The target was subunit IIB of a galactitol transporter from Bacillaceae, part of the bacterial phosphotransferase system for sugar uptake.

Target sequence: MNKIIVACGTGVATSTSVIEQIREYLESNGYQAEFYQCRTSEIASQIQSVNPDVIVSTAEVNLDTDIPVLRGVPFLTGLGVEEVNEEIKSYLQRG

Starting nanobody, 120 residues: DVQLVESGGGLVQAGGSLGLSCAASGTLDGFVGMGWYRQAPGKQREMVATSFRLGFAIYADSAKGRFTISRDNAKNTVYLQMNSLKPEDTAVYYCNYIELGGGEGEYDYWGQGTQVTVSS

A model of the two together, with the target as the first chain:
């Protein structure tokens, strides 16, 4: 099962909106994923418990990790959404 | 900086309706979304509904089917129509404005709050 961490700098509203946009794109393209939302300060601990395939963050992430960290800001602005969704998809397995 | 002015609160009988509004002013070019949170005595502040710039909204389970969020972009104003009010909806309702914060992600601005009291 594909696993995605979605991290935002504020409360639950923004991460929920980002998750729903990614889910809609993935499902329409034949992918499924489990989503884990957290604050950006919690990403390091969430990596250990979730072992995600990709991380999407609206804030800059300063971590030494091999897991891909992608920009989530496009989901807030509406600019570059398809490019980020395609990059997310490139780390996942169809399922 | 963003300033928020809420209005529309008050006392209402159970089963009644209220409309809240919140106007944003100041530097608004980082707009992501506007919405409403509430805080009842002794409880943590909770999200009620948020309307995003991209044209969709999210609602708390407690609000679905009873509350409707809407926005007038020309006036930078968000509205919350609350129907079928219950005593459990009694709280201070806070307007929230979400702004892009650069490398730190997003930033929240808060209004001063407006009291909604639902009597039985």
């Amino acid at each position: 099962m594909n696993k995605i961490i979605v991290a935002c700098g504020t409360g639950v509203a923004t991460s929920t909106s980002v998750i729903e946009q990614i889910r809609e794109y993935l499902e329409s393209n034949g992918y499924q994923a489990e989503f884990y939302q957290c604050r950006t300060s919690e990403i390091a601990s969430q990596i250990q418990s979730v072992n995600p395939d990709v991380i999407v963050s609206t804030a800059e992430v300063n971590l030494d990790t091999d897991i891909p960290v992608l920009r989530g800001v496009p989901f807030l602005t509406g600019l570059g959404v398809e490019e980020v969704n395609e990059e997310i998809k490139s780390y996942l397995q169809r399922g | 900086d963003v300033q928020l002015v809420e209005s529309g609160g008050g006392l209402v009988q159970a089963g009644g309706s209220l409309g809240l509004s919140c106007a944003a002013s100041g530097t608004l070019d980082g707009f992501v979304g506007m919405g409403w949170y509430r805080q009842a005595p002794g409880k943590q502040r909770e999200m009620v509904a948020t309307s995003f710039r991209l044209g969709f909204a999210i609602y708390a389970d407690s609000a679905k089917g009873r509350f409707t969020i809407s926005r007038d972009n020309a006036k930078n104003t968000v509205y919350l129509q609350m129907n079928s009010l219950k005593p459990e909806d009694t709280a201070v309702y806070y307007c929230n404005y979400i702004e892009l914060g650069g490398g730190e992600g997003e930033y929240d601005y808060w209004g001063q709050g407006t009291q909604v009291t639902v009597s039985s």

The site comprised the target's C8–G11 segment, the following helix from V12 to Q21, the T58–E60 loop and a largely hydrophobic stretch from V73 to G78. Nanobody positions were numbered sequentially, without an antibody numbering scheme. All structures and outcomes here were computed, and none was measured in an assay. Each candidate was compared with the parent sequence, the best design up to that point.

## Candidate 1

With V32→M + L54→Q + D108→W, predicted affinity fell sharply. In the parent, V32 of CDR1 and L54 of CDR2 had both rested against the target's L76, while D108 of CDR3 had met its T10. The candidate could not be placed reliably on the target, and the loss could not be assigned to one replacement.

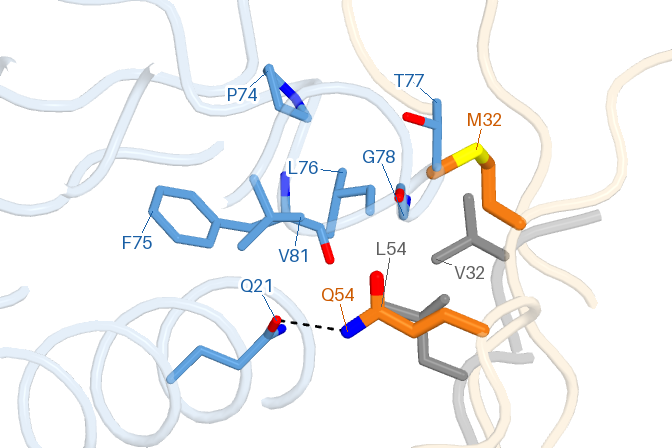
L54→Q and V32→M near target residues F75–G78, with old side chains gray, new ones orange and the target's residues blue. The close-ups each come from a single predicted structure, whose polar contacts are dashed; the discussion ignores those that don't recur across predictions.

## Candidate 2

R53→I + F56→R + D108→E came out behind in the prediction. The binder's R53 had hydrogen-bonded to the backbone of target T77, which an isoleucine side chain cannot do, and its F56 had covered target S17 and Q21. No dependable binding mode emerged to show which change mattered.

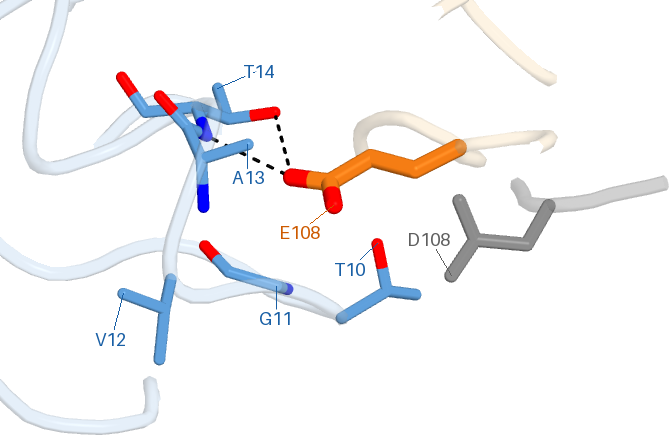
D108→E beside target residues T10–T14.

## Candidate 3

The modelled interface improved with E106→D in CDR3. Glutamate had hydrogen-bonded to the target's G9 backbone and to T58. Aspartate kept both bonds and added others to the backbone and side chain of T10.

The shorter side chain probably set its carboxylate more snugly among these hydrogen-bond donors. That apparently outweighed lost contacts, including binder I98 with target T14 and a backbone bond from binder G103 to target E60. This candidate became the parent sequence.

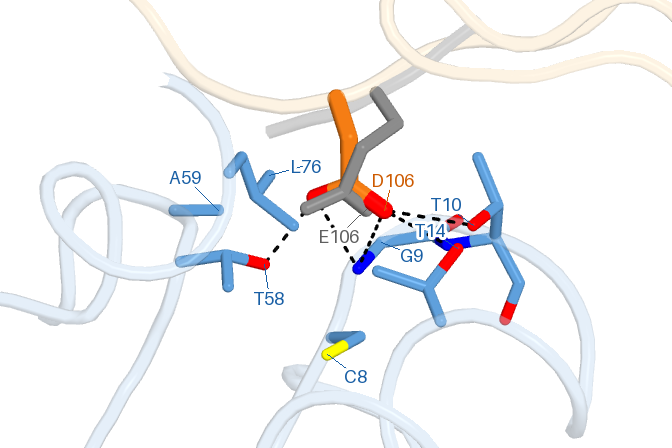
E106→D among target residues G9, T10 and T58.

## Candidate 4

E104→K + D106→K + Y107→W lowered predicted affinity greatly. The binder's E104 had lain near the like-charged target E60, and its Y107 had only grazed target T10. Lysine at 104 might have eased the repulsion, but at 106 it could not accept aspartate's hydrogen bonds. That was a plausible cause, though the complex was too uncertain to confirm it.

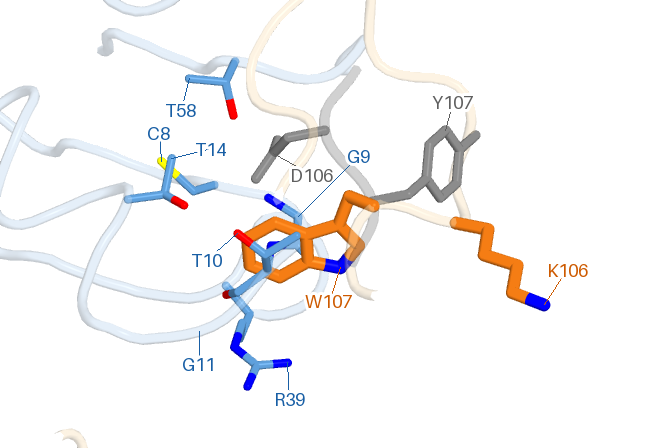
D106→K and Y107→W, overlaid on the parent's pose near target G9, T10 and T58.

## Candidate 5

After F52→V + I98→V + D108→R, the modelled interface deteriorated severely, leaving no trustworthy structure. The binder's F52 had spanned A13, T14 and S17 of the target helix, whereas I98 had made only glancing contact. Valine would cover less of that helix, but the charge reversal at 108 could also have contributed.

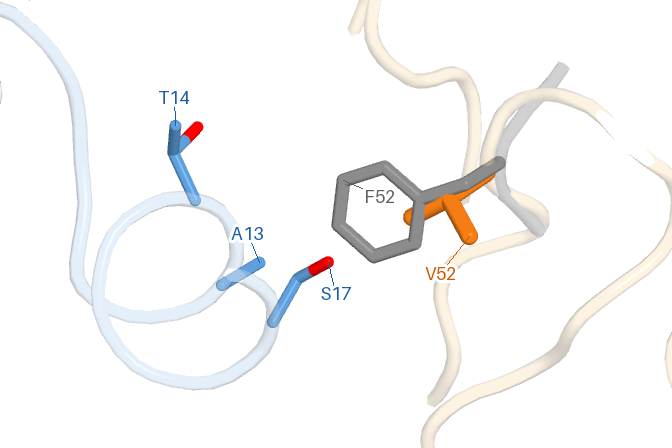
F52→V, overlaid on the parent's pose beside target A13, T14 and S17.

## Candidate 6

L100→R + G105→Q + Y107→L finished far behind in the prediction. CDR3's L100 had nestled against target V73 and L76, while G105 and Y107 had been marginal to the interface. A charge would be expected to suit that nonpolar patch poorly, although the replacements were not separated and the binder's placement was unresolved.

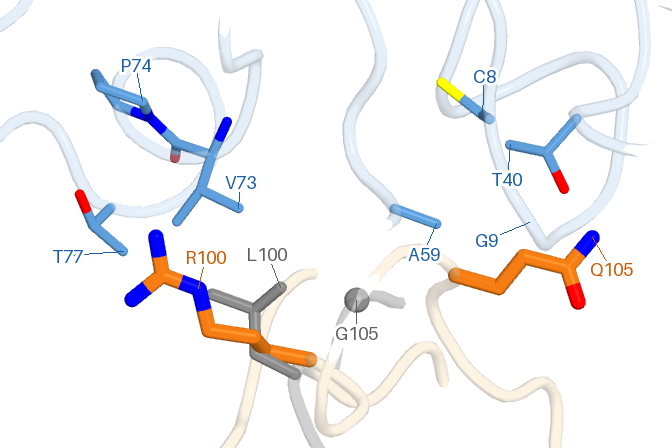
L100→R and G105→Q, overlaid on the parent's pose near target A59, V73 and T77.

## Candidate 7

F56→R alone caused a large fall in predicted affinity. Phenylalanine had leaned on target S17, and with arginine no convincing complex formed. The nearby target E20 might have seemed a natural partner for a positive charge, but the long side chain perhaps could not be accommodated against the helix.

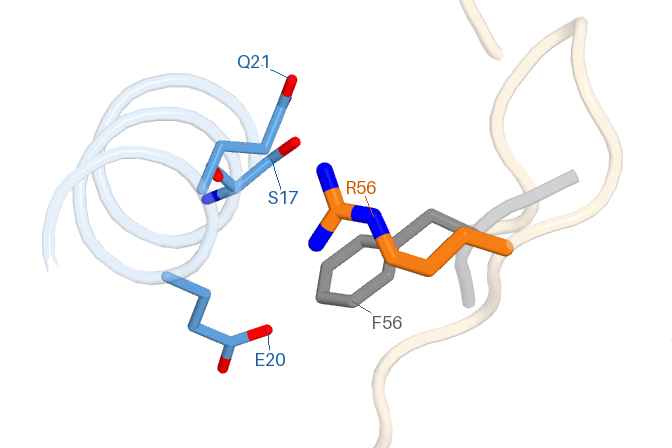
F56→R, overlaid on the parent's pose near target S17, E20 and Q21.

## Candidate 8

With D106→Y, the modelled interface deteriorated greatly and the binding mode became uncertain. A bulky, neutral ring had displaced the small carboxylate bonded to target G9, T10 and T58. Since both acids had fitted here, the result suggested a need for a compact, negatively charged hydrogen-bond acceptor.

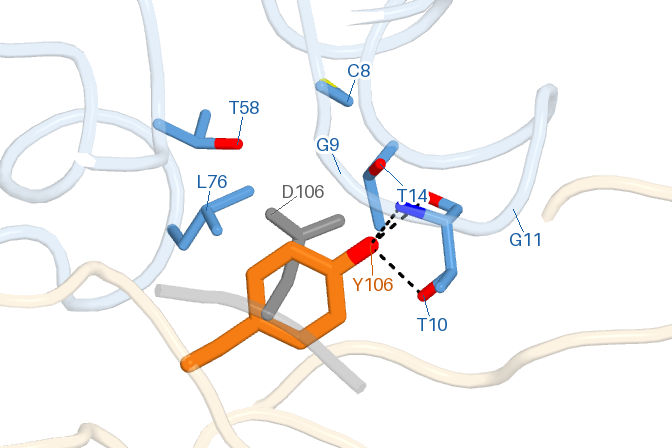
D106→Y near target G9, T10 and T58.

## Candidate 9

D108→E left predicted affinity essentially unchanged. Glutamate kept the contact with target T10, added a hydrogen bond to the G11 backbone and reached R39 to form a salt bridge. The contacts did not explain the lack of gain, and the parent sequence was retained.

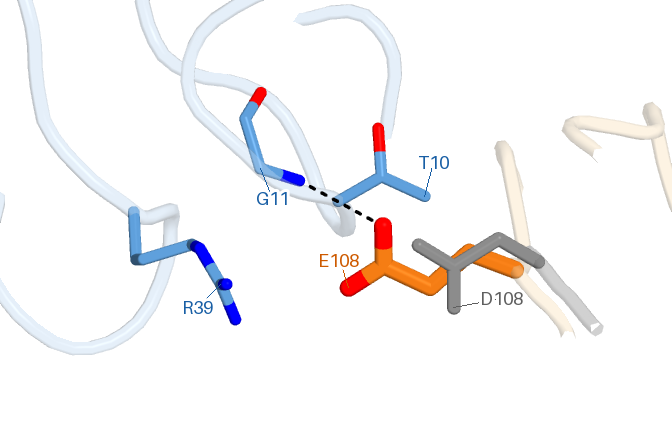
D108→E with target T10, G11 and R39.

## Candidate 10

Predicted affinity dropped steeply for F56→R + E104→D + D106→E, and no reliable pose was found. The candidate gave up phenylalanine's contact with target S17 and aspartate's fit at G9 and T10, while keeping a negative charge at 104. Two of its replacements had already appeared unfavorable individually: arginine at 56 and the longer acid at 106.

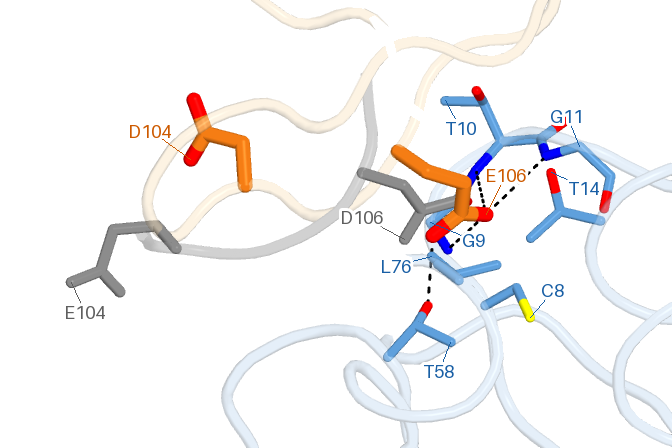
D106→E and E104→D, with target residues C8–G11 and T58.

## Candidate 11

L54→I came out level in the prediction. Leucine had touched target T77 and G78, and isoleucine touched only T77. This CDR2 position apparently tolerated either shape of aliphatic side chain. The parent kept leucine.

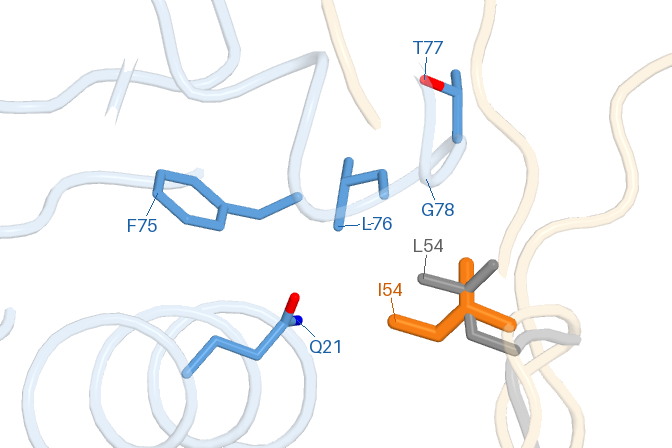
L54→I beside target L76, T77 and G78.

## Candidate 12

T50→M + I58→K + D106→Y made the modelled interface deteriorate sharply, with no credible pose remaining. In CDR2, T50 had lain against target A13, and I58 against A13 and T16. Tyrosine at 106 had been damaging by itself, so little could be inferred about the other two replacements.

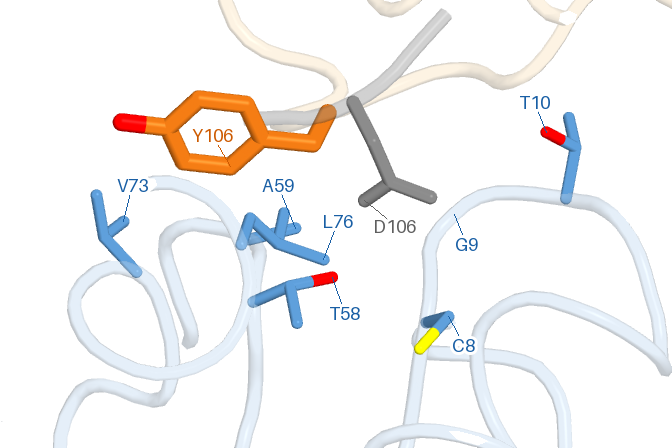
D106→Y near target G9, T10, T58 and L76.

## Candidate 13

With L100→I, predicted affinity held steady. Isoleucine met the same target residues as leucine, V73 and L76, suggesting that hydrophobic bulk mattered more than where the side chain branched. The replacement was not carried forward.

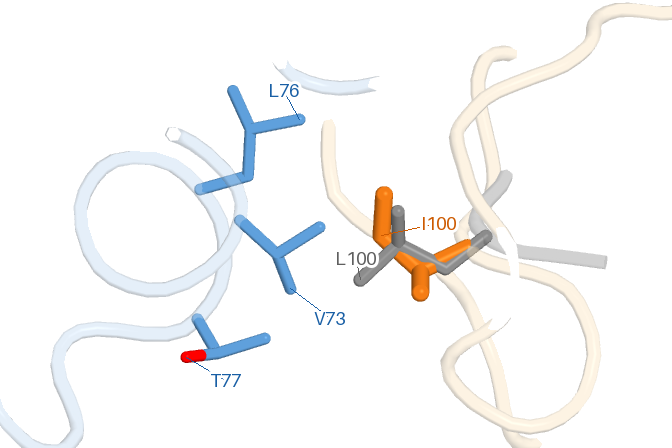
L100→I against target V73 and L76.

## Candidate 14

F56→Q raised predicted affinity. Where phenylalanine had simply rested on target S17, glutamine preserved that contact and hydrogen-bonded to both S17 and E20. A neutral amide, able to donate and accept bonds, probably matched this polar face of the helix better than a ring or the longer, charged arginine. The candidate became the parent sequence.

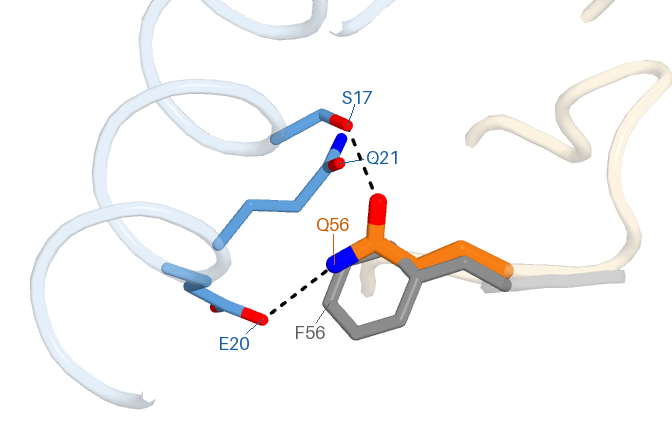
F56→Q with target S17, E20 and Q21.

## Candidate 15

I58→Q + G103→K + D108→E fell far behind in the prediction. Q58 kept isoleucine's contacts with target T16 and S17 and bonded to the A13 backbone. K103 gained a backbone bond to target E60, and E108 still touched T10.

Elsewhere, however, the binder's framework lost hydrogen bonds from Y37 to the target's V12 and A13 backbone, along with the contact between binder M47 and V12. Those losses may have outweighed the local gains.

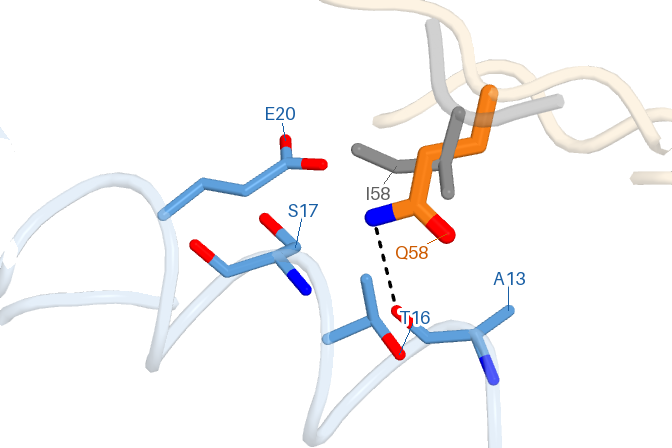
I58→Q near target A13, T16 and S17.

## Candidate 16

For A57→L + E99→H + E104→D, the modelled interface improved. Neither binder position 57 nor 99 contacted the target consistently, before or after. Position 104 had brushed target A59 and E60, and now brushed only A59. Meanwhile, the binder's unchanged D108 gained a hydrogen bond to the target's G11 backbone.

A subtle rearrangement of CDR3 or less repulsion from E60 could have helped, but no single replacement could be credited. All three entered the parent sequence.

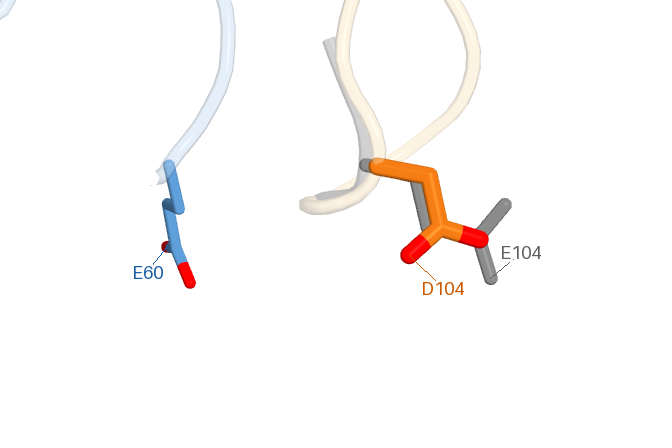
E104→D near target E60.

## Candidate 17

L54→M + I58→K + Y107→S brought a large drop in predicted affinity. Methionine widened the contact from target T77 to include L76 and G78, and position 107 stayed marginal. K58 formed a salt bridge with target E20 but gave up isoleucine's contacts with T16 and S17. Uncovering the helix may have cost more than the bridge returned, though that replacement was not isolated.

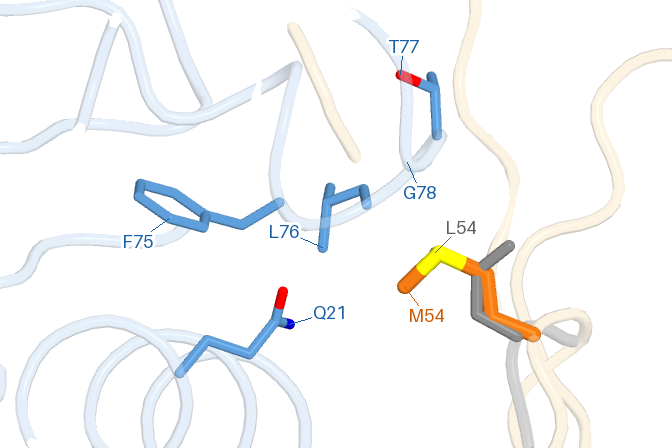
L54→M beside target L76, T77 and G78.

## What the predictions favored

The best design was candidate 16, which carried F56→Q + A57→L + E99→H + E104→D + E106→D relative to the start. It came out far ahead of the starting nanobody in the prediction, with a confidently modelled interface.

Final sequence: DVQLVESGGGLVQAGGSLGLSCAASGTLDGFVGMGWYRQAPGKQREMVATSFRLGQLIYADSAKGRFTISRDNAKNTVYLQMNSLKPEDTAVYYCNYIHLGGGDGDYDYWGQGTQVTVSS

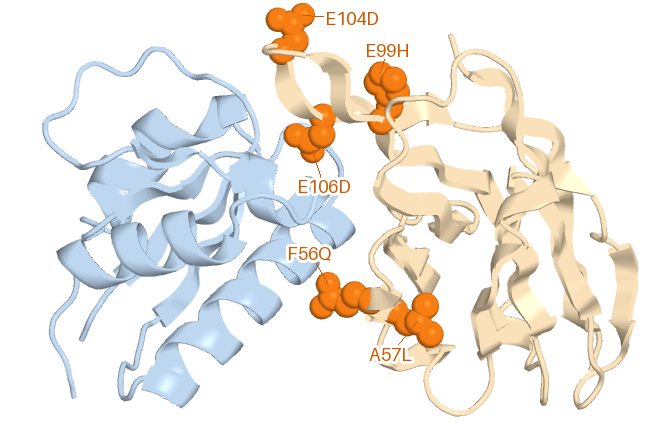
The whole final complex, with the target pale blue, the binder pale orange and side chains differing from the start as orange spheres.

The predictions favored a short acid at binder position 106, hydrogen-bonded to target G9, T10 and T58, with an acid of either length beside T10 at 108. Along the target helix, they favored a neutral amide at 56 for S17 and E20, accompanied by the close contacts of binder T50, F52 and I58. The target's V73–T77 stretch was met by aliphatic side chains at binder positions 32, 54 and 100, with leucine or isoleucine serving at the latter two, while binder R53 bonded to the T77 backbone.

The clearest things to avoid were tyrosine at 106 and arginine at 56. Combined replacements also cast doubt, less conclusively, on lysine at 106, a charge at 100, a smaller residue at 52 and polar residues at 58. New salt bridges did not by themselves raise predicted affinity, and the best-supported gains came from modestly sized side chains that matched the target's hydrogen-bonding groups.